# A nanobody against an acidic helical surface

A methionine sits among the glutamates and aspartates of this site, forming a greasy patch with a nearby leucine and isoleucine. The mostly helical surface belongs to an Fe-S metabolism associated domain-containing protein from Spirochaetaceae, and the binder is a nanobody. All structures and outcomes here are computed, and none is measured.

Target sequence: MDTNMTKDLAAMHGYFDEITEELLMLREIDNLEMYRLLTDLGKELKELSPEECTEENYVYGCISNVYIVDEYDQGRIFYRGNSDAHVVRGYLAILLNALSGLTPEDVITGTKEAVEAFARKTDLKASLTPNRANAFGNIYKLMVEKAARRLAGGGGNPGSV

Starting nanobody: QVQLQESGGGSVQAGGSLTLSCAASGYTSGFSFMGWFRQAPGKENEGVAAIRARNDRTTYADSVKGRFTISRDNAKDTVYLRMNSLKPEDTAIYYCASIRRHESTGRRSTYWGQGTQVTVSS

Structure prediction before any mutation:
Amino acid sequence: MDTNMTKDLAAMHGYFDEITEELLMLREIDNLEMYRLLTDLGKELKELSPEECTEENYVYGCISNVYIVDEYDQGRIFYRGNSDAHVVRGYLAILLNALSGLTPEDVITGTKEAVEAFARKTDLKASLTPNRANAFGNIYKLMVEKAARRLAGGGGNPGSV
Amino acid sequence: QVQLQESGGGSVQAGGSLTLSCAASGYTSGFSFMGWFRQAPGKENEGVAAIRARNDRTTYADSVKGRFTISRDNAKDTVYLRMNSLKPEDTAIYYCASIRRHESTGRRSTYWGQGTQVTVSS
């Protein structure tokens, strides 16, 4: 999940399209294989250090332990994260890949409809327990919150205005 | 413009065998997914078998496990569905599908063939 690549919203849409189509096609053959794709994606997540597993990085409102960290480099935000729940790790991996490399502005203003469409197209709410559905939404909320903090802190206008 | 062309359909008696082929043309980009779906009269589409480019993992619907085998020939950009021990309930139009990436944008799209009829008589 370690990506240094900058990204625009078109590339984010391309990633969501890829994953959505694969999940839907697998579901039509064998629903278990859809979950295997999710667990395969989750296996790519790297462990966080103990210093990264802070209250600030913790996703509240879930039974699963989920942590998200962000890095800000040259105007772009990059996410890492992990969880102790296999299915949640898969959805986490998808969100981390989709949103990493965007500007904080793009995360805040340009991702909500794509994330909601992904959840709707893959029928996550009907396929997940309420706790897992809450995890997906709360993961996204924390990612947006982290982007907002980078924009506010990194969005000062040194040398402009 | 990716085009998928199915072939190998036909009529066969129960217990017989057929092999379907799906040849892709048009794009130079490889696939991430190729698979077979079918629609019987009065029924919804169902997935039959697929192969993913990642690790060549194959997936089969429960109704065909042990009877059908999907394989691929990368040099020909073709997948095959070998269907053994055919049953009347296997009668359907069989469609090939492939997920392909546009090289310039990275966007993936699903492409479908026009279908080939398989009819299994009792």

Residues are numbered sequentially along each chain, without an antibody numbering scheme. Each variant is built on the best design so far and compared with it.

## CDR2 and the target's charged flank

Suppose the binder receives Ala50→Phe. What happens to binding? It is predicted to decrease. Ala50, in CDR2, only grazes the target's Ile29, and with phenylalanine the complex has no reliable pose. A ring might seem suited to a hydrophobic neighbour, but there is probably too little room. Alanine stays.

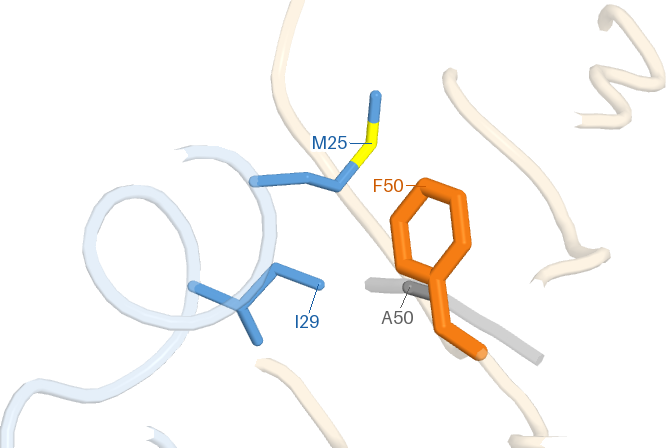
Ala50→Phe beside the target's Met25 and Ile29, with the old side chain gray, the new one orange and target residues blue. Throughout, dashed lines are the polar contacts of just the one model drawn; the text counts only contacts that most of the models share.

Does Arg54→Ser in CDR2 reduce the binder's affinity? Yes, the predicted affinity falls. Arg54 forms a salt bridge with the target's Glu44, whereas the serine variant cannot be placed with confidence. Serine has neither the charge nor the reach for that pairing, which may explain the loss. Arginine stays.

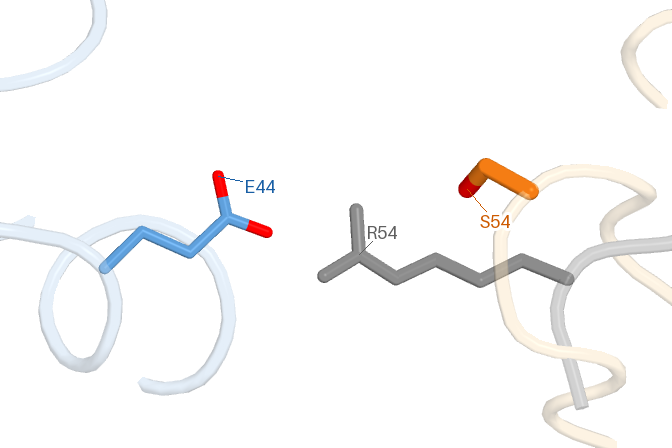
Arg54→Ser with the target's Glu44.

Does Arg57→Tyr strengthen or weaken the complex? It weakens it, according to the prediction. This CDR2 arginine rests against the target's Arg36, putting like charges together, yet tyrosine leaves the binding pose uncertain. On so acidic a surface, the positive charge may be worth more than the local repulsion costs. The change is dropped.

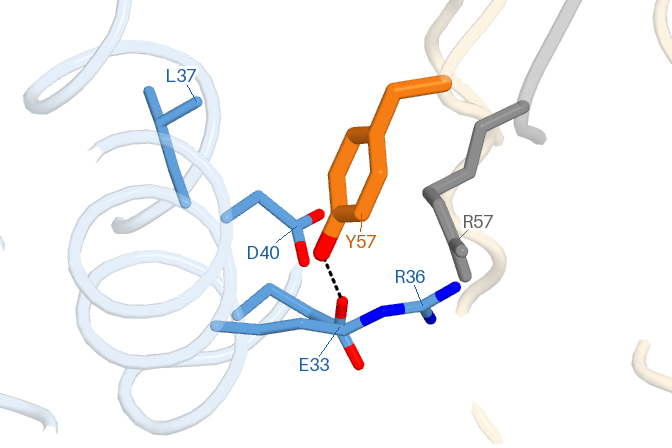
Arg57→Tyr among the target's Glu33, Arg36, Leu37 and Asp40.

## CDR3 and CDR1 around the target's Glu18

Would Arg100→Pro in CDR3 count as an affinity-maturing change? Yes, the computed affinity improves. Arg100 has no lasting contact with the target, and proline merely brushes its Glu18. The gains appear elsewhere: the binder's Ser32 hydrogen-bonds to Glu18, while its His102 packs on the target's Tyr15 and bonds to Glu18 through its own backbone. Proline restricts backbone motion and plausibly holds the loop in a useful shape. This becomes the best design so far.

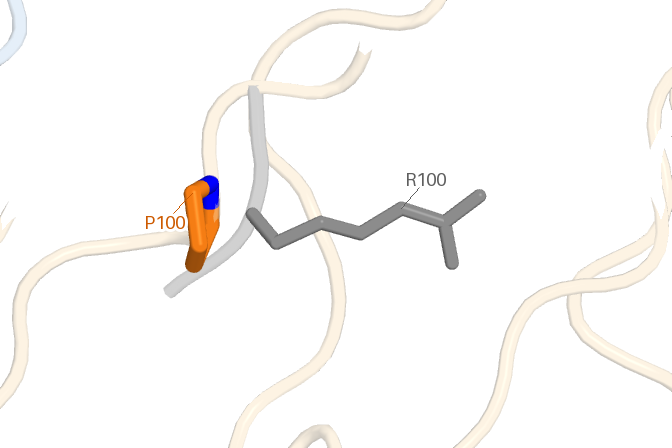
Arg100→Pro, with no target residue near enough to draw.

If Ser32→Glu is introduced in CDR1, what happens to binding? Predicted binding drops sharply. Ser32 lies against the target's Glu18 and hydrogen-bonds to it, but the glutamate variant has no dependable pose. A longer, negative side chain beside the target's Glu18 and Glu22 probably brings both crowding and repulsion. Serine stays.

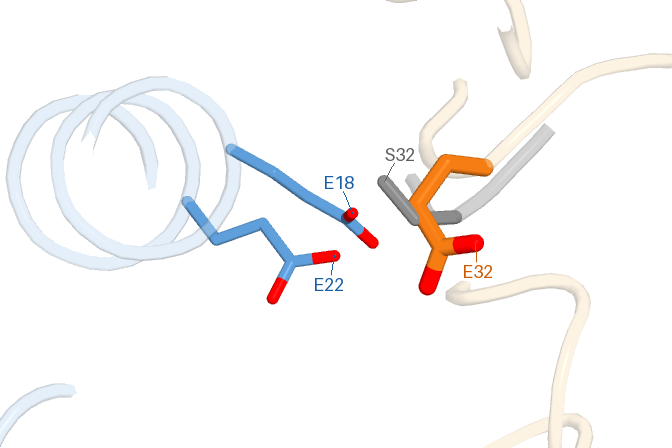
Ser32→Glu near the target's Glu18 and Glu22.

Do Arg101→Tyr and Thr105→Leu, both in CDR3, reduce affinity? Yes, together they are predicted to reduce it. Tyr101 skims the target's Glu18 just as arginine does, while Leu105 loses threonine's packing on the target's Ala10. The binder's His102 also comes away from the target's Tyr15. Lost packing and the removal of a positive charge could both contribute, so neither change can be singled out. Both are dropped.

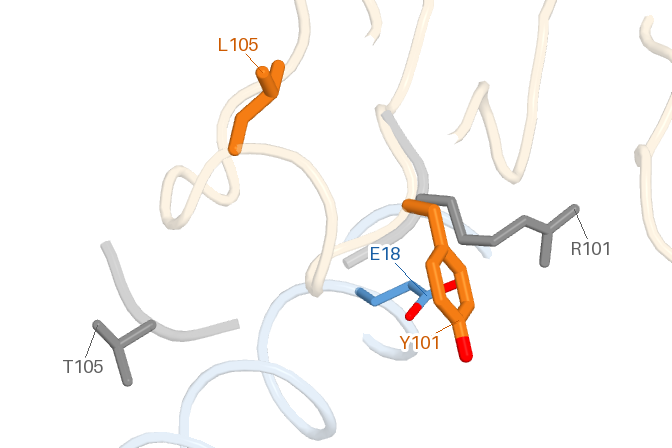
Arg101→Tyr and Thr105→Leu with the target's Glu18, the old binder laid onto the new pose.

Do His102→Asn and Thr105→Glu strengthen or weaken the complex? The modelled complex is weaker. The binder's His102 packs on the target's Gly14, Tyr15 and Glu18, and hydrogen-bonds to Glu18 through both backbone and side chain. Asparagine retains only the packing on Gly14. Glu105 loses touch with the target's Ala10 and adds negative charge near an acidic surface. The histidine ring looks useful, although this pair does not isolate its contribution. Neither change is kept.

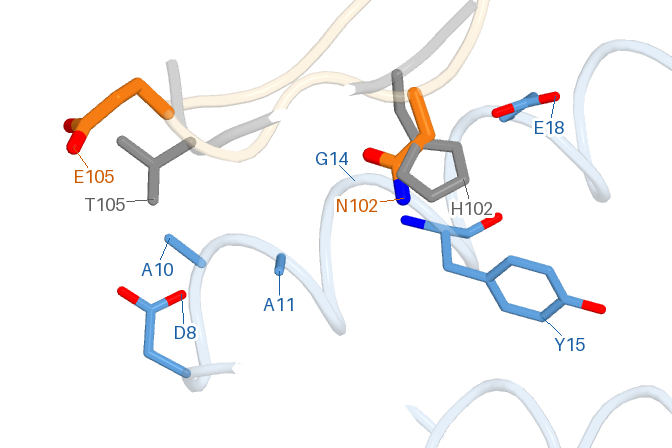
His102→Asn and Thr105→Glu beside the target's Ala10, Gly14, Tyr15 and Glu18.

## CDR2 near the target's Ile29 and Glu44

Would Ala50→Lys be an affinity-maturing change? No, it erodes predicted affinity severely. Alanine's light touch on the target's Ile29 gives way to a complex with no trustworthy pose. Lysine complements the site's overall charge, but here it would probably be squeezed against hydrophobic residues. Taken with the phenylalanine result, this suggests that position 50 needs to be small, and alanine remains.

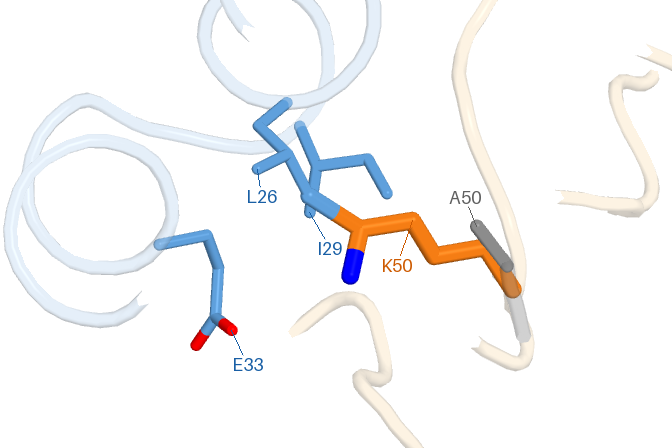
Ala50→Lys near the target's Leu26, Ile29 and Glu33.

Suppose Arg54→Gly is made. What happens to binding? It is expected to decrease. The salt bridge to the target's Glu44 disappears, and glycine makes no stable contact in its place. Serine and glycine both remove the long, positive side chain and both fare worse, which supports a real role for this charge pair. Arg54 is retained.

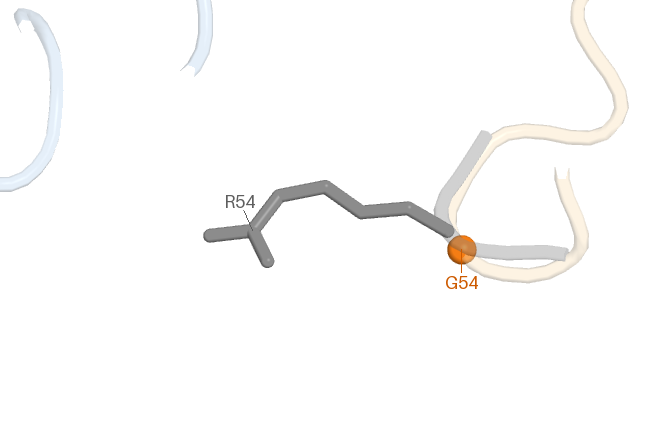
Arg54→Gly, with the old binder laid onto the new pose and no target residue close enough to show.

## CDR3 along the target's helix

Does Arg108→Ser reduce affinity? No, it raises the predicted affinity. In the starting design the binder's Arg108 forms a salt bridge with the target's Glu18, but in the best design so far it only grazes the target's Gly14 and Asp17. With serine, the backbone at position 108 hydrogen-bonds to Asp17. Shedding a long, underused side chain may let the loop settle closer to the helix. Ser108 is carried forward alongside Pro100.

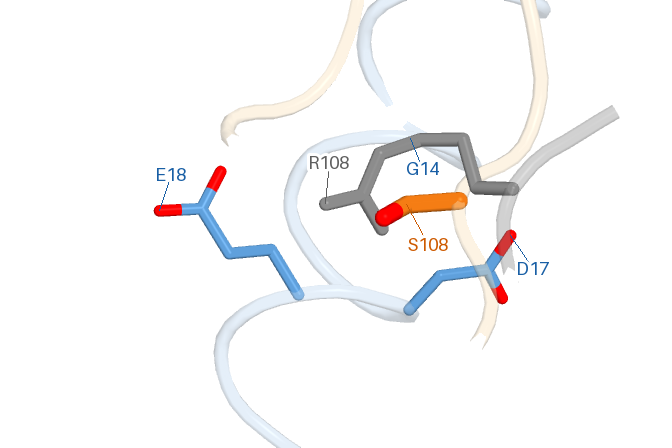
Arg108→Ser beside the target's Gly14, Asp17 and Glu18.

Does Pro100→Tyr strengthen or weaken the complex? It weakens the modelled complex greatly. Proline's faint contact with the target's Glu18 goes, and tyrosine finds no steady partner. The binder's Ser108 gains a hydrogen bond to the backbone of the target's Gly14, but the losses are widespread: binder Phe37 leaves target Ile29, binder His102 stops packing on Gly14, and binder Arg52 loses its salt bridge to target Asp40. Such distant effects suggest that position 100 influences how the whole nanobody sits. Proline stays.

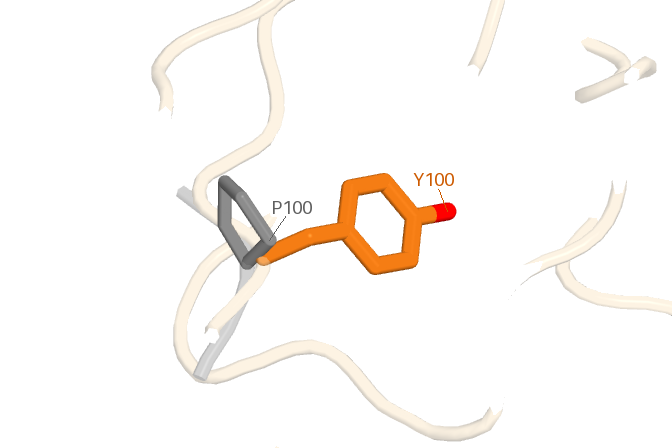
Pro100→Tyr, with no target residue within drawing range.

Would Ser104→Arg count as affinity maturation? No, computed affinity stays about flat. This CDR3 serine has no consistent contact, while arginine reaches the backbone of the target's Thr6 and hydrogen-bonds to it. A bond at the edge of the site may only repay the cost of ordering a flexible side chain. The change is not adopted.

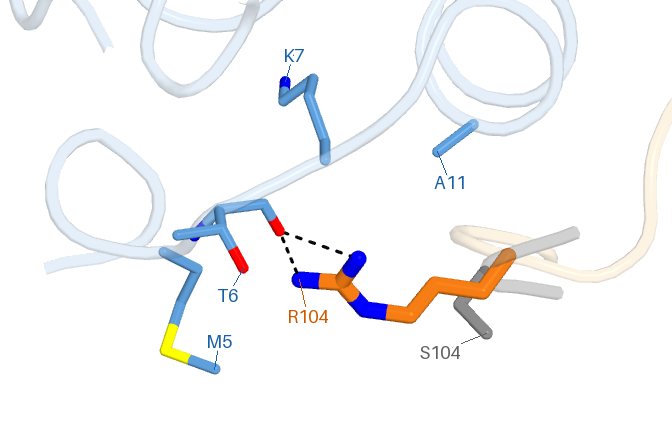
Ser104→Arg near the target's Met5, Thr6, Lys7 and Ala11.

## The middle of the interface

If Ser32→Tyr and Ile99→Gln are introduced together, what happens to binding? It is predicted to fall steeply. The binder's Ser32 hydrogen-bonds to the target's Glu18, and its Ile99, in CDR3, packs on the target's Glu18, Glu21 and Glu22. The variant has no convincing pose. Tyrosine may be too bulky, and glutamine may fit less well against the glutamates' hydrocarbon stems than a branched, nonpolar residue. Either could be responsible, and both are discarded.

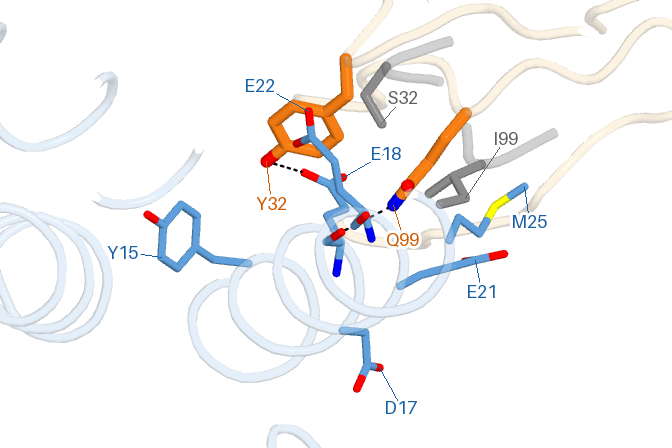
Ser32→Tyr and Ile99→Gln among target residues including Glu18, Glu21, Glu22 and Met25.

Does Pro100→Ala reduce affinity? Yes, the prediction has it lower. Alanine loses proline's slight contact with the target's Glu18. The binder's Ser32 switches its hydrogen bond from Glu18 to the target's Glu22, and its Thr59 gains packing on the target's Leu26. Meanwhile binder Phe37 loses target Ile29, and binder His102 loses target Gly14. Arginine, tyrosine and alanine all trail proline here, so backbone constraint is a likelier explanation than size. Pro100 remains.

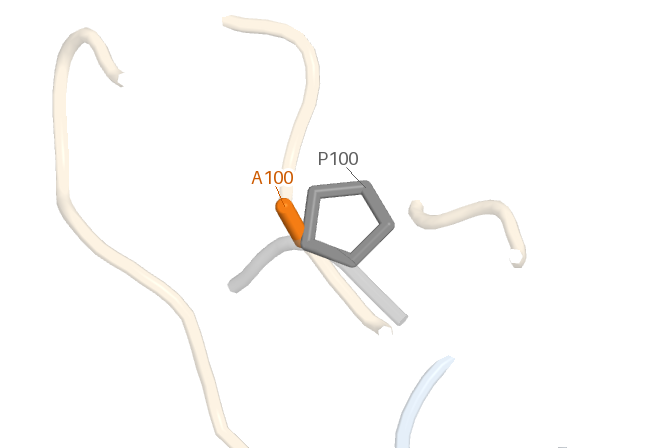
Pro100→Ala, with no target residue close enough to appear.

Do Thr59→Trp and Ile99→Thr strengthen or weaken the complex? They are predicted to weaken it by a wide margin. Thr59, in CDR2, packs on the target's Ile29 and Glu33 and hydrogen-bonds to the latter, while the binder's Ile99 lies on the target's Glu18, Glu21 and Glu22. No reliable pose emerges for the variant. Tryptophan may overfill its space, and threonine makes position 99 smaller and more polar, but these effects cannot be separated. Neither is kept.

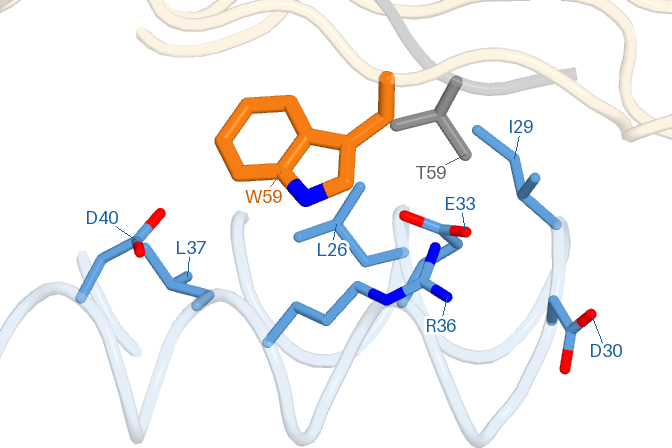
Thr59→Trp among target residues including Ile29, Glu33, Arg36 and Leu37.

Would Phe33→Leu with Ile99→Val be considered affinity-maturing? Yes, the pair improves predicted affinity. Leu33, in CDR1, keeps phenylalanine's packing on the target's Glu22, Met25 and Leu26, and Val99 keeps all of isoleucine's partners. The binder's Ser32 now also packs on Glu22, and its framework Phe37 on the target's Glu28.

Elsewhere, binder Asp62 is no longer close to the like-charged target Asp30. The costs are the backbone hydrogen bond between binder Gly47 and Glu28, and the packing of binder Trp112 on Met25. Slightly smaller hydrophobic side chains may allow a better seating, though neither change earns the credit alone. Both join the best design so far.

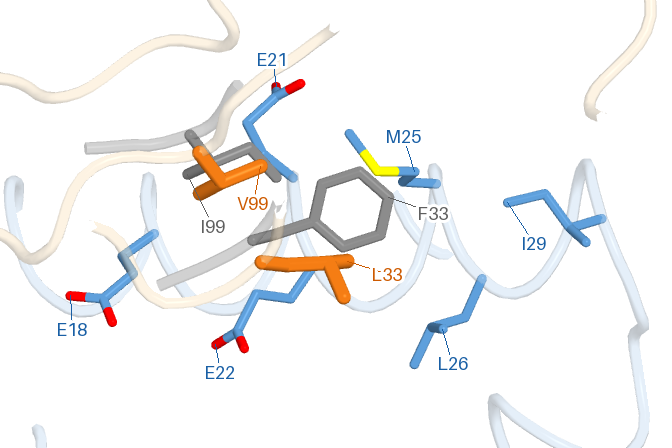
Phe33→Leu and Ile99→Val against the target's Glu18, Glu21, Glu22, Met25 and Leu26.

## The CDR3 rim

Suppose Ser104→Arg is made on this background. What happens to binding? Predicted binding stays about where it is. Serine here skims the target's Asp8, Ala10 and Ala11, whereas Arg104 forms a backbone-to-backbone hydrogen bond with Ala11. The binder's Arg101 gains a salt bridge to the target's Glu18, but its Thr59 loses the hydrogen bond to the target's Glu33. Gains and losses may cancel, and serine is kept.

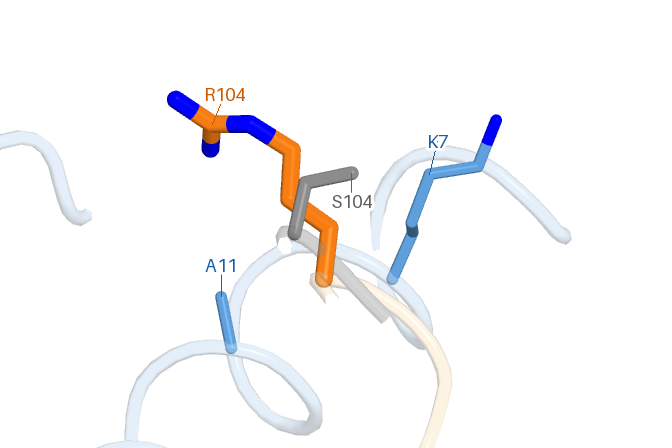
Ser104→Arg beside the target's Lys7 and Ala11.

Does Ser109→Ala in CDR3 reduce affinity? No, the computed affinity is essentially unchanged. Both residues make only glancing contact with the target's Glu21, so the hydroxyl seems to contribute little. The binder's Thr59 loses its hydrogen bond to the target's Glu33, with no evident cost. The change is not adopted.

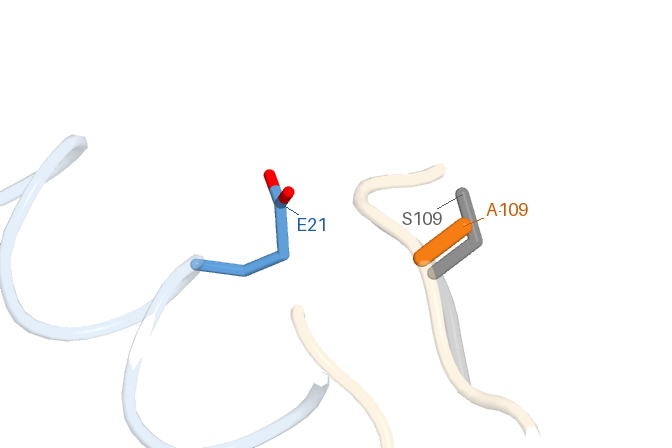
Ser109→Ala next to the target's Glu21.

## What this target wants from a binder

The best design overall carries Phe33→Leu, Ile99→Val, Arg100→Pro and Arg108→Ser. It is predicted to bind far better than the starting nanobody, and its interface is modelled with confidence.

Final nanobody: QVQLQESGGGSVQAGGSLTLSCAASGYTSGFSLMGWFRQAPGKENEGVAAIRARNDRTTYADSVKGRFTISRDNAKDTVYLRMNSLKPEDTAIYYCASVPRHESTGRSSTYWGQGTQVTVSS

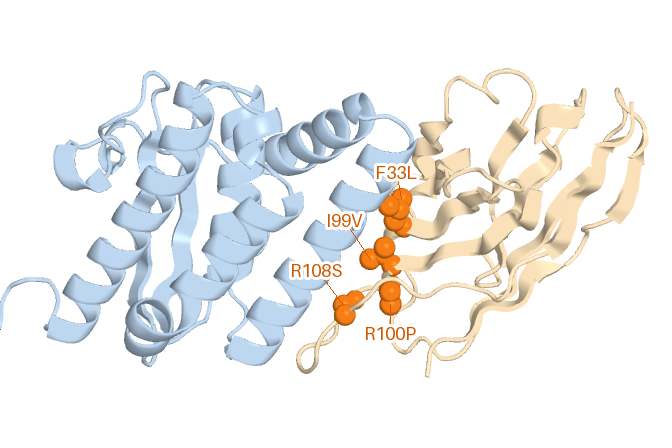
The whole final complex, with the target pale blue, the binder pale orange and the side chains that differ from the start as orange spheres.

The predictions favor a compact hydrophobic centre. The binder's Leu33 and Phe37 cover the target's patch of Met25, Leu26 and Ile29, while its Val99 rests on the neighbouring glutamates. Small residues suit the adjoining binder positions: alanine at 50, serine at 32 for bonding to the target's Glu18, and threonine at 59 against the target's Ile29 and Glu33.

In CDR3 they favor proline at 100, apparently for shape, and histidine at 102 against the target's Gly14, Tyr15 and Glu18. Serine at 108 goes with a backbone bond to the target's Asp17, and the binder's Thr110 bonds to the target's Glu21. Binder positions 104 and 109 tolerate the changes tried without benefiting.

Around this centre, the predictions favor positive side chains that reach an acidic partner. The binder's Arg54 pairs with the target's Glu44, its Arg52 and Arg57 with Asp40, its Lys65 with Asp30, and its Arg107 with Asp17, although only Arg54 and Arg57 are tested by substitution. Positive charge alone is not enough, since the arginines at 100 and 108 are better replaced. The predictions argue against bulk at 50, negative charge at 32, and giving up Pro100, Arg54 or Arg57. Less certainly, because those changes come in pairs, they also argue against large rings at 32 and 59, polar residues at 99, and replacing His102 or Thr105.